Fitting a nanobody to the strand surface of ComG operon protein 5

A protein surface made mostly of strands, with charged, polar and nonpolar side chains mixed together, poses an awkward chemical problem. A binder has to cover enough of it to exclude water while giving every polar group it buries a new partner. That is the task here for a 120-residue nanobody against ComG operon protein 5 from Planococcus.

The target sequence, which may be one domain of the protein: MLSLSMFFIVFGTLLPTFQYTQQAMHLKKEKMVAFETMHEGAKQIASGTVSGQRTVDGTLYRWEFSGDLCVSYENYRGEHETVCLN

The starting nanobody: QVQLQESGGGLVQPGGSLRLSCAASGLISDVNSTSWYRQAPGKERELVATTRSISGSTQYADSVKGRFTISRDNAKNTVSLQMNSLKPEDTAVYYCNLREFVGISLESYWGQGTQVTVSS

Here is the predicted structure of the unmutated complex.
Amino acid sequence: MLSLSMFFIVFGTLLPTFQYTQQAMHLKKEKMVAFETMHEGAKQIASGTVSGQRTVDGTLYRWEFSGDLCVSYENYRGEHETVCLN
Amino acid sequence: QVQLQESGGGLVQPGGSLRLSCAASGLISDVNSTSWYRQAPGKERELVATTRSISGSTQYADSVKGRFTISRDNAKNTVSLQMNSLKPEDTAVYYCNLREFVGISLESYWGQGTQVTVSS
Repeated sequence: MLSLSMFFIVFGTLLPTFQYTQQAMHLKKEKMVAFETMHEGAKQIASGTVSGQRTVDGTLYRWEFSGDLCVSYENYRGEHETVCLN
Repeated sequence: QVQLQESGGGLVQPGGSLRLSCAASGLISDVNSTSWYRQAPGKERELVATTRSISGSTQYADSVKGRFTISRDNAKNTVSLQMNSLKPEDTAVYYCNLREFVGISLESYWGQGTQVTVSS
């Protein structure tokens, strides 16, 4: 049986850490999709295509080649993200 | 230039309901999302609800889930926030936020805000 103090440790420290880790994993998954989108855009540049987009899990990723190849999206927390290659 | 106008704020008793509306005008080409934020006195502005234009997906702050509903009215070109079971903690200025793509850039537009007050 668990003591009251063990109960407080679990709900006071370990649950917030788990929730924080899950948020970090979600952001990393979205960034991986952005890199995949960039890779797909790079394939299309050779054929003369300079922009495109795709939707993955409800998030729109837009890529554009204008000197640099960049991908922009709104992450699941509503923050604007951009990743670029030179 | 995109202009946003909020409406529907006011004074309501706890447990009551309000419906906020956000009307967008001007040249709107590539909307990514429309959101509602709120700011209580002395606090930071917080996200309340978002609807994403392409997927139609919605997202809510934990404090309002099950009580608030964001929806789009295509006939009126508006986004609404239905607020039910209102609590004094919901008292704030509510702001509409629209994000659109201009090329690769996500540009953000804000309304002037509408006051919501929940008190007995």

Numbering runs sequentially along each chain rather than following an antibody scheme. All structures are models, and every verdict on binding is a prediction drawn from a modeled interface, with nothing measured. Each candidate makes one or two swaps in the working design, meaning the best nanobody so far, and is compared with it. The starting sequence has no reliable docked position.

1. N32->K / G103->Q, in CDR1 and CDR3. Predicted affinity decreases. The pair adds a positive charge to one loop and replaces a flexible glycine in the other, but the nanobody cannot be placed with confidence before or after. There are no trustworthy contacts to explain the drop, and neither swap can be singled out. The starting sequence remains the working design.

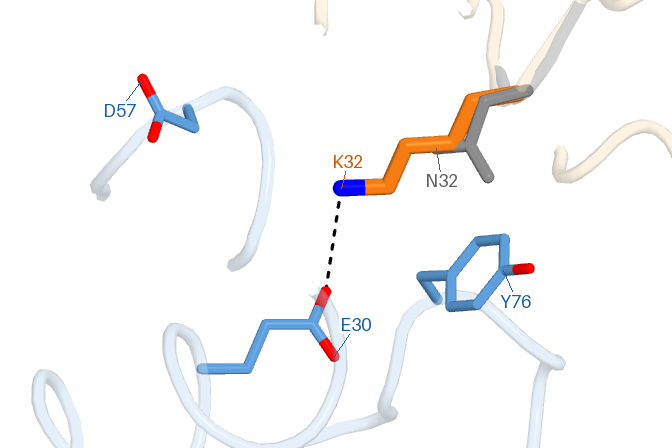
N32->K near target E30, D57 and Y76, with the old binder laid onto the new pose, the old side chain gray, the new one orange and target residues blue. The close-ups each come from a single predicted structure, whose polar contacts are dashed; the text counts only contacts that most of the models share.

2. S33->T, in CDR1. Predicted affinity increases sharply. A well-defined complex now appears, in which T33 both hydrogen-bonds to target E74 and rests against it. Threonine keeps serine's hydroxyl and adds a methyl group on a branched carbon, which plausibly supplies packing and holds the hydroxyl toward the carboxylate. The swap is carried forward.

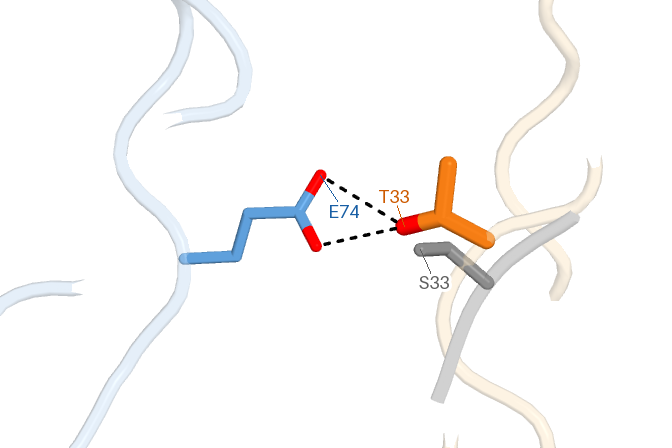
S33->T with target E74.

3. I104->L, in CDR3. This is computed to be favorable. I104 lies against target R62, W63 and E64 and makes a backbone hydrogen bond to target S72. L104 keeps all of that, extends its packing to target C70 and S72, and adds a backbone hydrogen bond to target H80. The two side chains are the same size, so the likely advantage is shape: leucine branches farther from the backbone and may let the loop settle closer to the strands. L104 joins the working design.

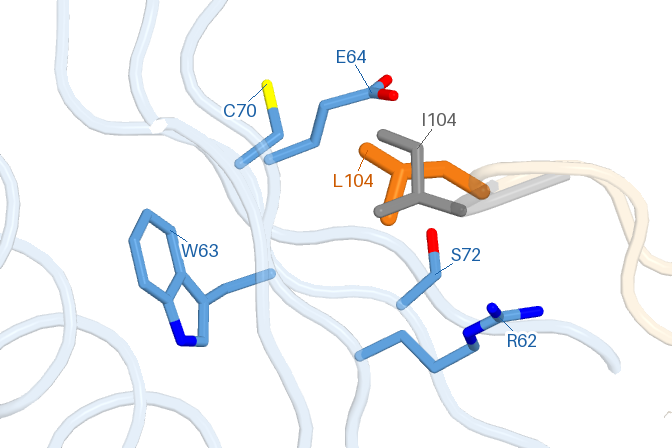
I104->L among target R62, W63, E64, C70 and S72.

4. R99->K, in CDR3. The swap is predicted to be damaging. R99 forms a salt bridge with target E74 and also packs against it. K99 keeps the salt bridge and finds a hydrogen bond to the backbone of target G78, but loses the packing. Binder R52 also gives up its own packing and salt bridge with target E74. Thinner coverage of that glutamate may be the cost in this setting, and R99 stays for now.

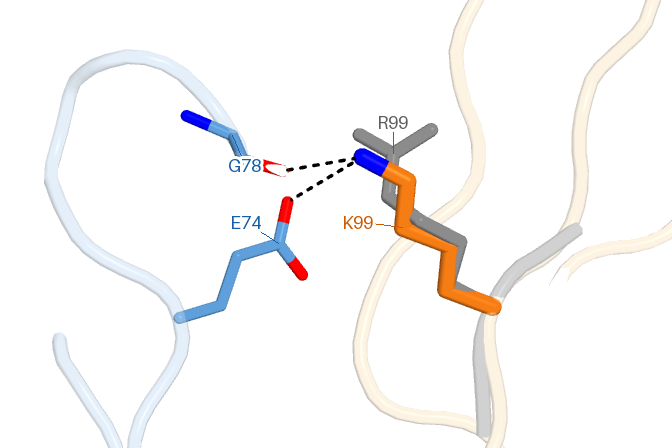
R99->K with target E74 and G78.

5. R99->K / F101->W, both in CDR3. Together they are predicted to be advantageous. K99 now keeps both the salt bridge and the packing with target E74. W101 covers target L60, R62 and S72, as F101 does, but no longer touches target Y73. Binder R52 lets go of target E74, while new contacts form elsewhere: binder L47 with target R77, binder S55 with the backbone of target G58, and binder Q59 with target Y76. Only the tryptophan separates this from candidate 4, so it accounts for the turnaround, perhaps because its larger ring reseats the whole nanobody. Both swaps are kept, though lysine's own benefit is unproven.

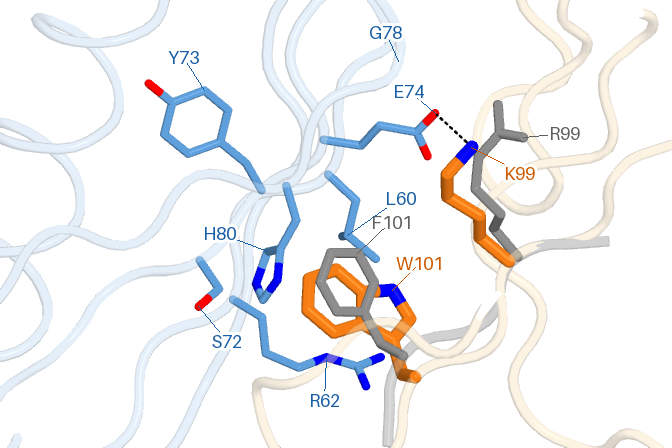
R99->K / F101->W with target L60, R62, S72, Y73, E74, G78 and H80.

6. D30->N, in CDR1. Predicted affinity decreases steeply. D30 makes a salt bridge with target R62, and with N30 the model no longer settles on a dependable pose. Asparagine has nearly the same shape as aspartate, which points to the negative charge as the missing ingredient. D30 is retained.

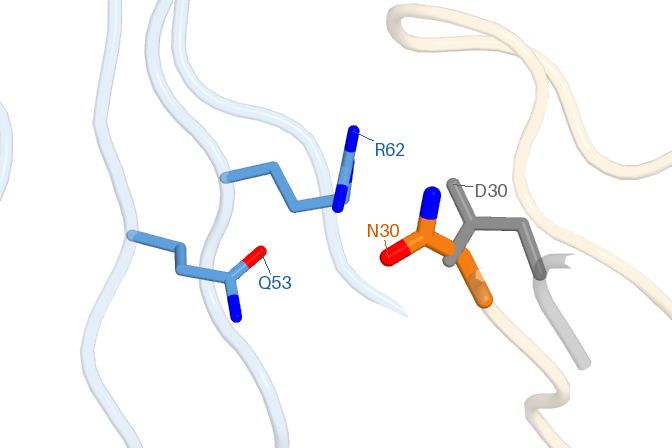
D30->N near target Q53 and R62.

7. L106->W, in CDR3. The computed effect is strongly unfavorable. L106 sits against target E74 and H80, whereas the tryptophan version cannot be docked reliably. A rigid double ring may not fit a space that suits leucine, though no dependable structure is available to show a clash. The swap is dropped.

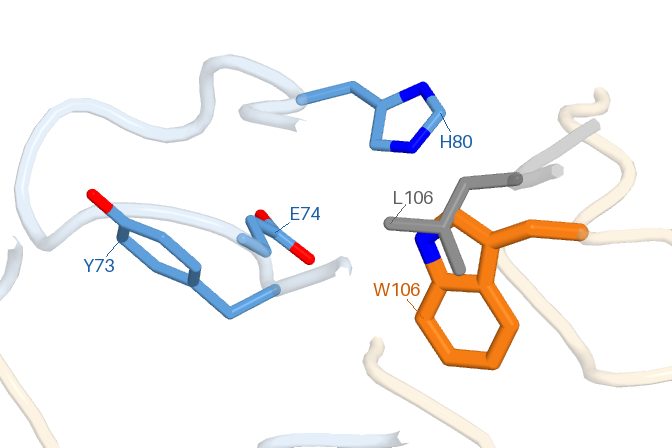
L106->W beside target Y73, E74 and H80, with the variant laid onto the earlier design's pose.

8. L106->Y, at the same CDR3 position. This is predicted to be very damaging. Leucine's packing on target E74 and H80 again gives way to an uncertain placement. Tyrosine is smaller than tryptophan and offers a hydroxyl to these polar neighbors, yet that does not help. A flat ring seems a poor substitute for a compact, branched side chain here, so L106 remains.

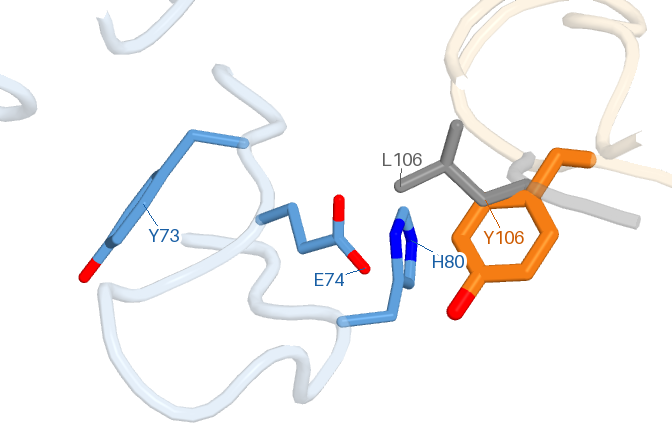
L106->Y beside target Y73, E74 and H80.

9. I54->Q, in CDR2. Predicted affinity increases. I54 only grazes target T55 and L60. Q54 hydrogen-bonds to the threonine and packs properly against the leucine. Glutamine probably suits this mixed patch because its methylene groups can lie on a nonpolar neighbor while its amide reaches a hydroxyl. This candidate becomes the working design.

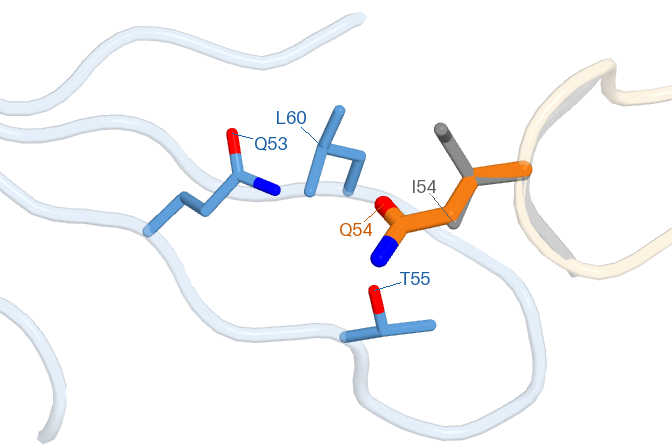
I54->Q with target Q53, T55 and L60.

10. N32->Y, in CDR1. A large drop in affinity is predicted. N32 hydrogen-bonds to target E74, alongside binder T33, and Y32 leaves no credible binding mode. Tyrosine can also donate a hydrogen bond, but from the far end of a bulky ring, which is probably the wrong reach for this partner. The asparagine stays.

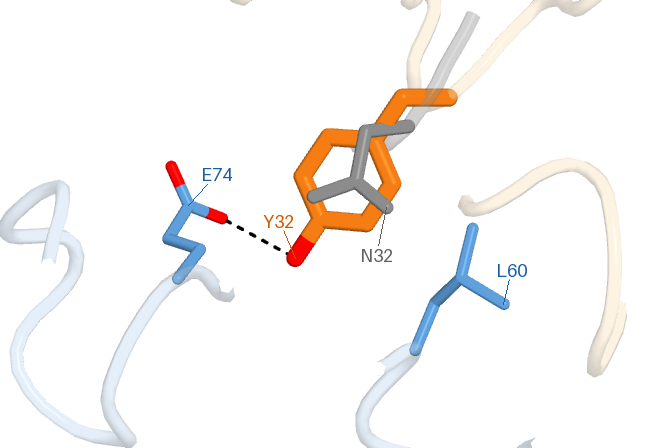
N32->Y near target L60 and E74.

11. W101->F, in CDR3. Going back to phenylalanine is computed to be highly unfavorable. Locally little seems amiss: F101 still covers target L60, R62 and S72 and regains target Y73, while binder G103 adds a backbone hydrogen bond to target R62. However, the outlying contacts gained in candidate 5 disappear, those of binder L47, S55 and Q59 with target R77, G58 and Y76 respectively. This supports the inference that tryptophan acts through the seating of the whole binder. W101 is kept.

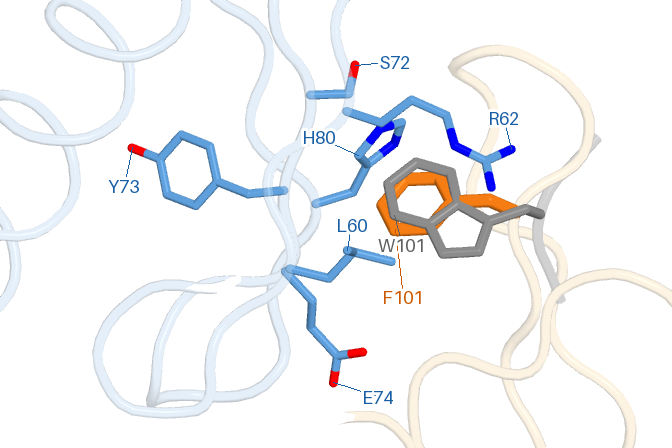
W101->F with target L60, R62, S72, Y73, E74 and H80.

12. R52->N, in CDR2. Predicted affinity decreases markedly. In the working design R52 has no salt bridge and simply lies against target G58. The shorter N52 only brushes target G58 and L60. Glycine has no side chain to meet a partner halfway, so arginine's reach may matter, although this modest contact change does not fully explain so large a loss. R52 remains.

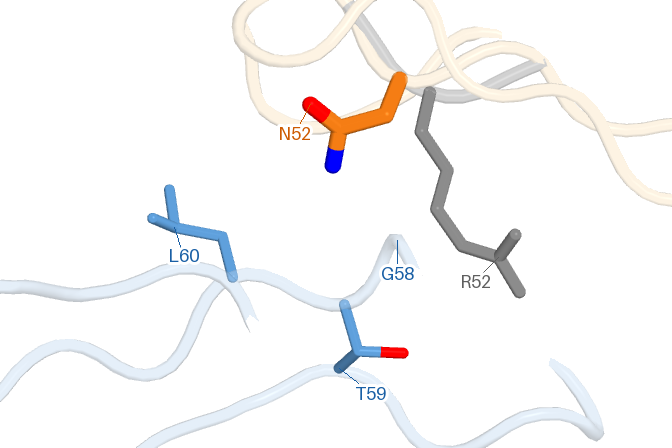
R52->N near target G58, T59 and L60.

13. N32->R, in CDR1. The swap is predicted to be severely damaging. The hydrogen bond from N32 to target E74 is replaced by no well-supported pose at all. Arginine could in principle pair with the glutamate, but it is much longer, and binder K99 already supplies a positive charge there. As with tyrosine, a poor geometric fit is a reasonable guess. The working design is unchanged.

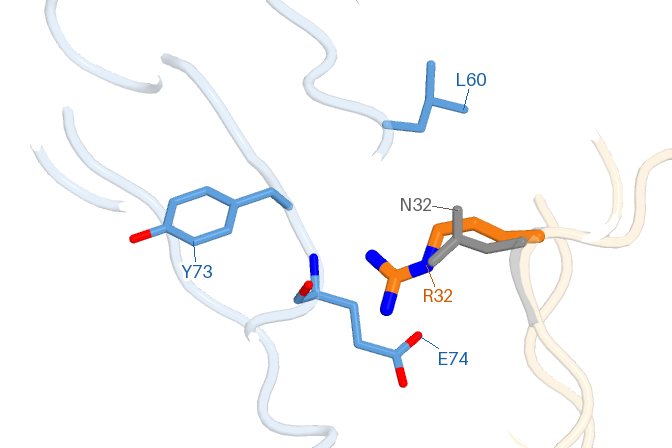
N32->R near target L60, Y73 and E74, with the variant laid onto the earlier design's pose.

14. R52->S / S57->R, both in CDR2. The pair is computed to be very unfavorable. Beforehand, R52 packs against target G58 and S57 just skims it; afterward the docking is unreliable. Net charge is the same, so an arginine elsewhere in the loop is evidently not enough. Shortening position 52 fits the lesson of candidate 12, but the two effects cannot be separated, and neither swap is adopted.

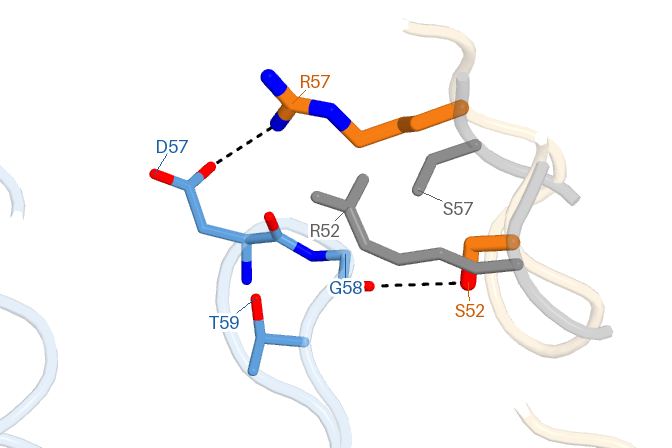
R52->S / S57->R near target D57, G58 and T59.

15. S57->T / W101->F, in CDR2 and CDR3. Predicted affinity falls a long way. T57, like serine, hardly meets target G58. F101 again adds target Y73 to its neighbors, binder G103 bonds to target R62, and binder R52 gains hydrogen bonds to the backbone of target E74 and N75. Against that, binder L47 and Q59 lose target R77 and Y76, and binder K99 stops packing on target E74. The phenylalanine is already costly alone, and threonine does not rescue it. Both are discarded.

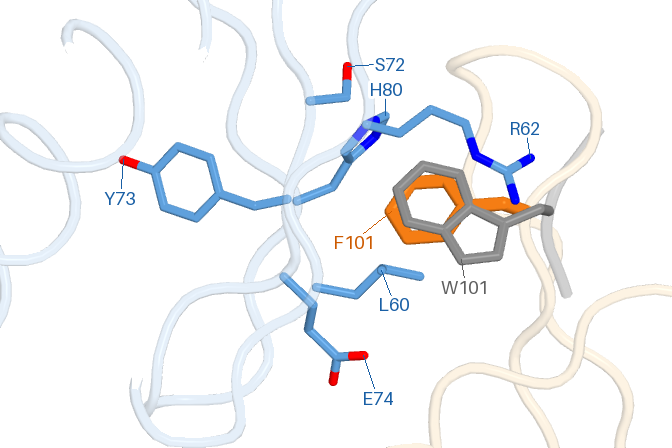
W101->F with target L60, R62, S72, Y73, E74 and H80.

16. L106->P, in CDR3. A heavy loss of affinity is predicted. The packing on target E74 and H80 goes, along with any convincing pose. Proline is shorter than leucine, constrains the backbone and removes its amide hydrogen. Since larger rings also fare badly, the position appears to need leucine's particular shape rather than just a nonpolar residue. L106 stays.

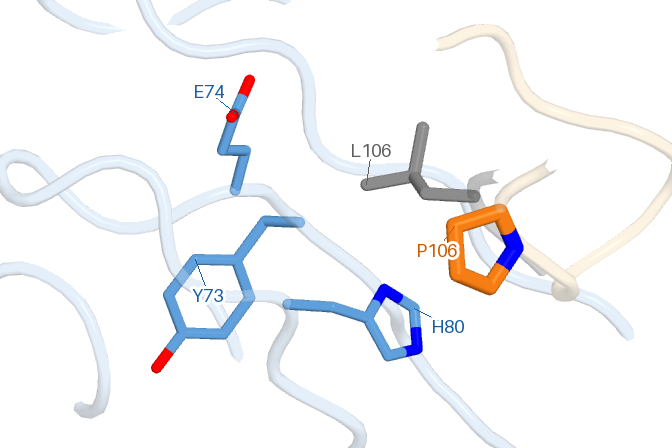
L106->P beside target Y73, E74 and H80.

17. D30->I, in CDR1. This is predicted to be highly damaging. A pose survives, with I30 trading the salt bridge to target R62 for packing on target L60. Binder R52 gains a salt bridge with target E74 and a hydrogen bond to the backbone of target N75, and binder W101 reaches target Y73. But binder T33 loses its hold on target E74, and binder L47 leaves target R77. Both replacements tried at position 30 remove the charge, suggesting that the salt bridge helps keep CDR1 in place. The swap is not kept.

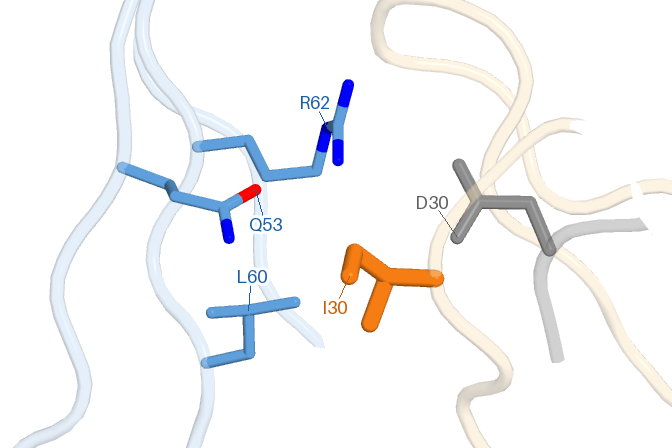
D30->I near target Q53, L60 and R62.

The best design overall is candidate 9, which carries S33->T / I54->Q / R99->K / F101->W / I104->L. It has a confidently modeled interface and is predicted to bind far better than the starting nanobody.

Its sequence: QVQLQESGGGLVQPGGSLRLSCAASGLISDVNTTSWYRQAPGKERELVATTRSQSGSTQYADSVKGRFTISRDNAKNTVSLQMNSLKPEDTAVYYCNLKEWVGLSLESYWGQGTQVTVSS

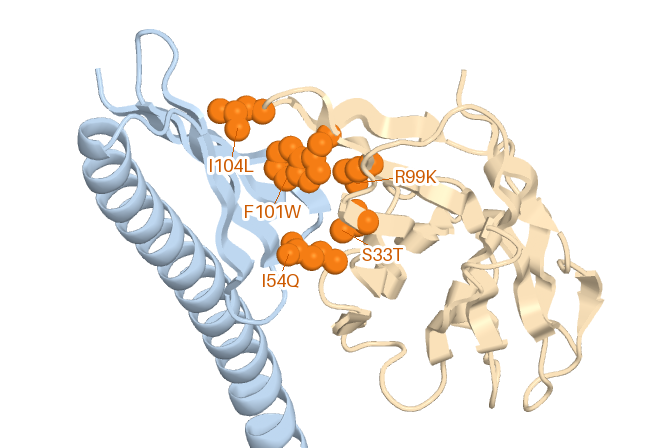
The final complex, with the target pale blue, the binder pale orange and side chains that differ from the start shown as orange spheres.

So what does this target want? The predictions favor careful pairing of two charged residues. Target R62 is best met by a negative side chain, binder D30. Target E74 is best surrounded by short hydrogen-bond donors, binder N32 and T33, together with a positive charge at binder position 99. Lysine serves there alongside W101, while arginine does better alongside F101.

For packing, the models favor a large aromatic at binder position 101, over target L60, R62 and S72, and leucines at 104 and 106. The first leucine spans target R62, W63, E64, C70 and S72, and the second lies on target E74 and H80. In CDR2 they favor a long arginine at 52 against target G58, and glutamine at 54 bridging target T55 and L60. Binder S55, L47 and Q59 complete the rim at target G58, R77 and Y76, though they are never varied here.

The predictions argue against neutralizing binder position 30, enlarging 32, shortening 52, shrinking the ring at 101, or placing an aromatic or proline at 106. They also warn against judging a swap by its nearest neighbors, since a new local contact can come with the loss of more valuable ones across the interface.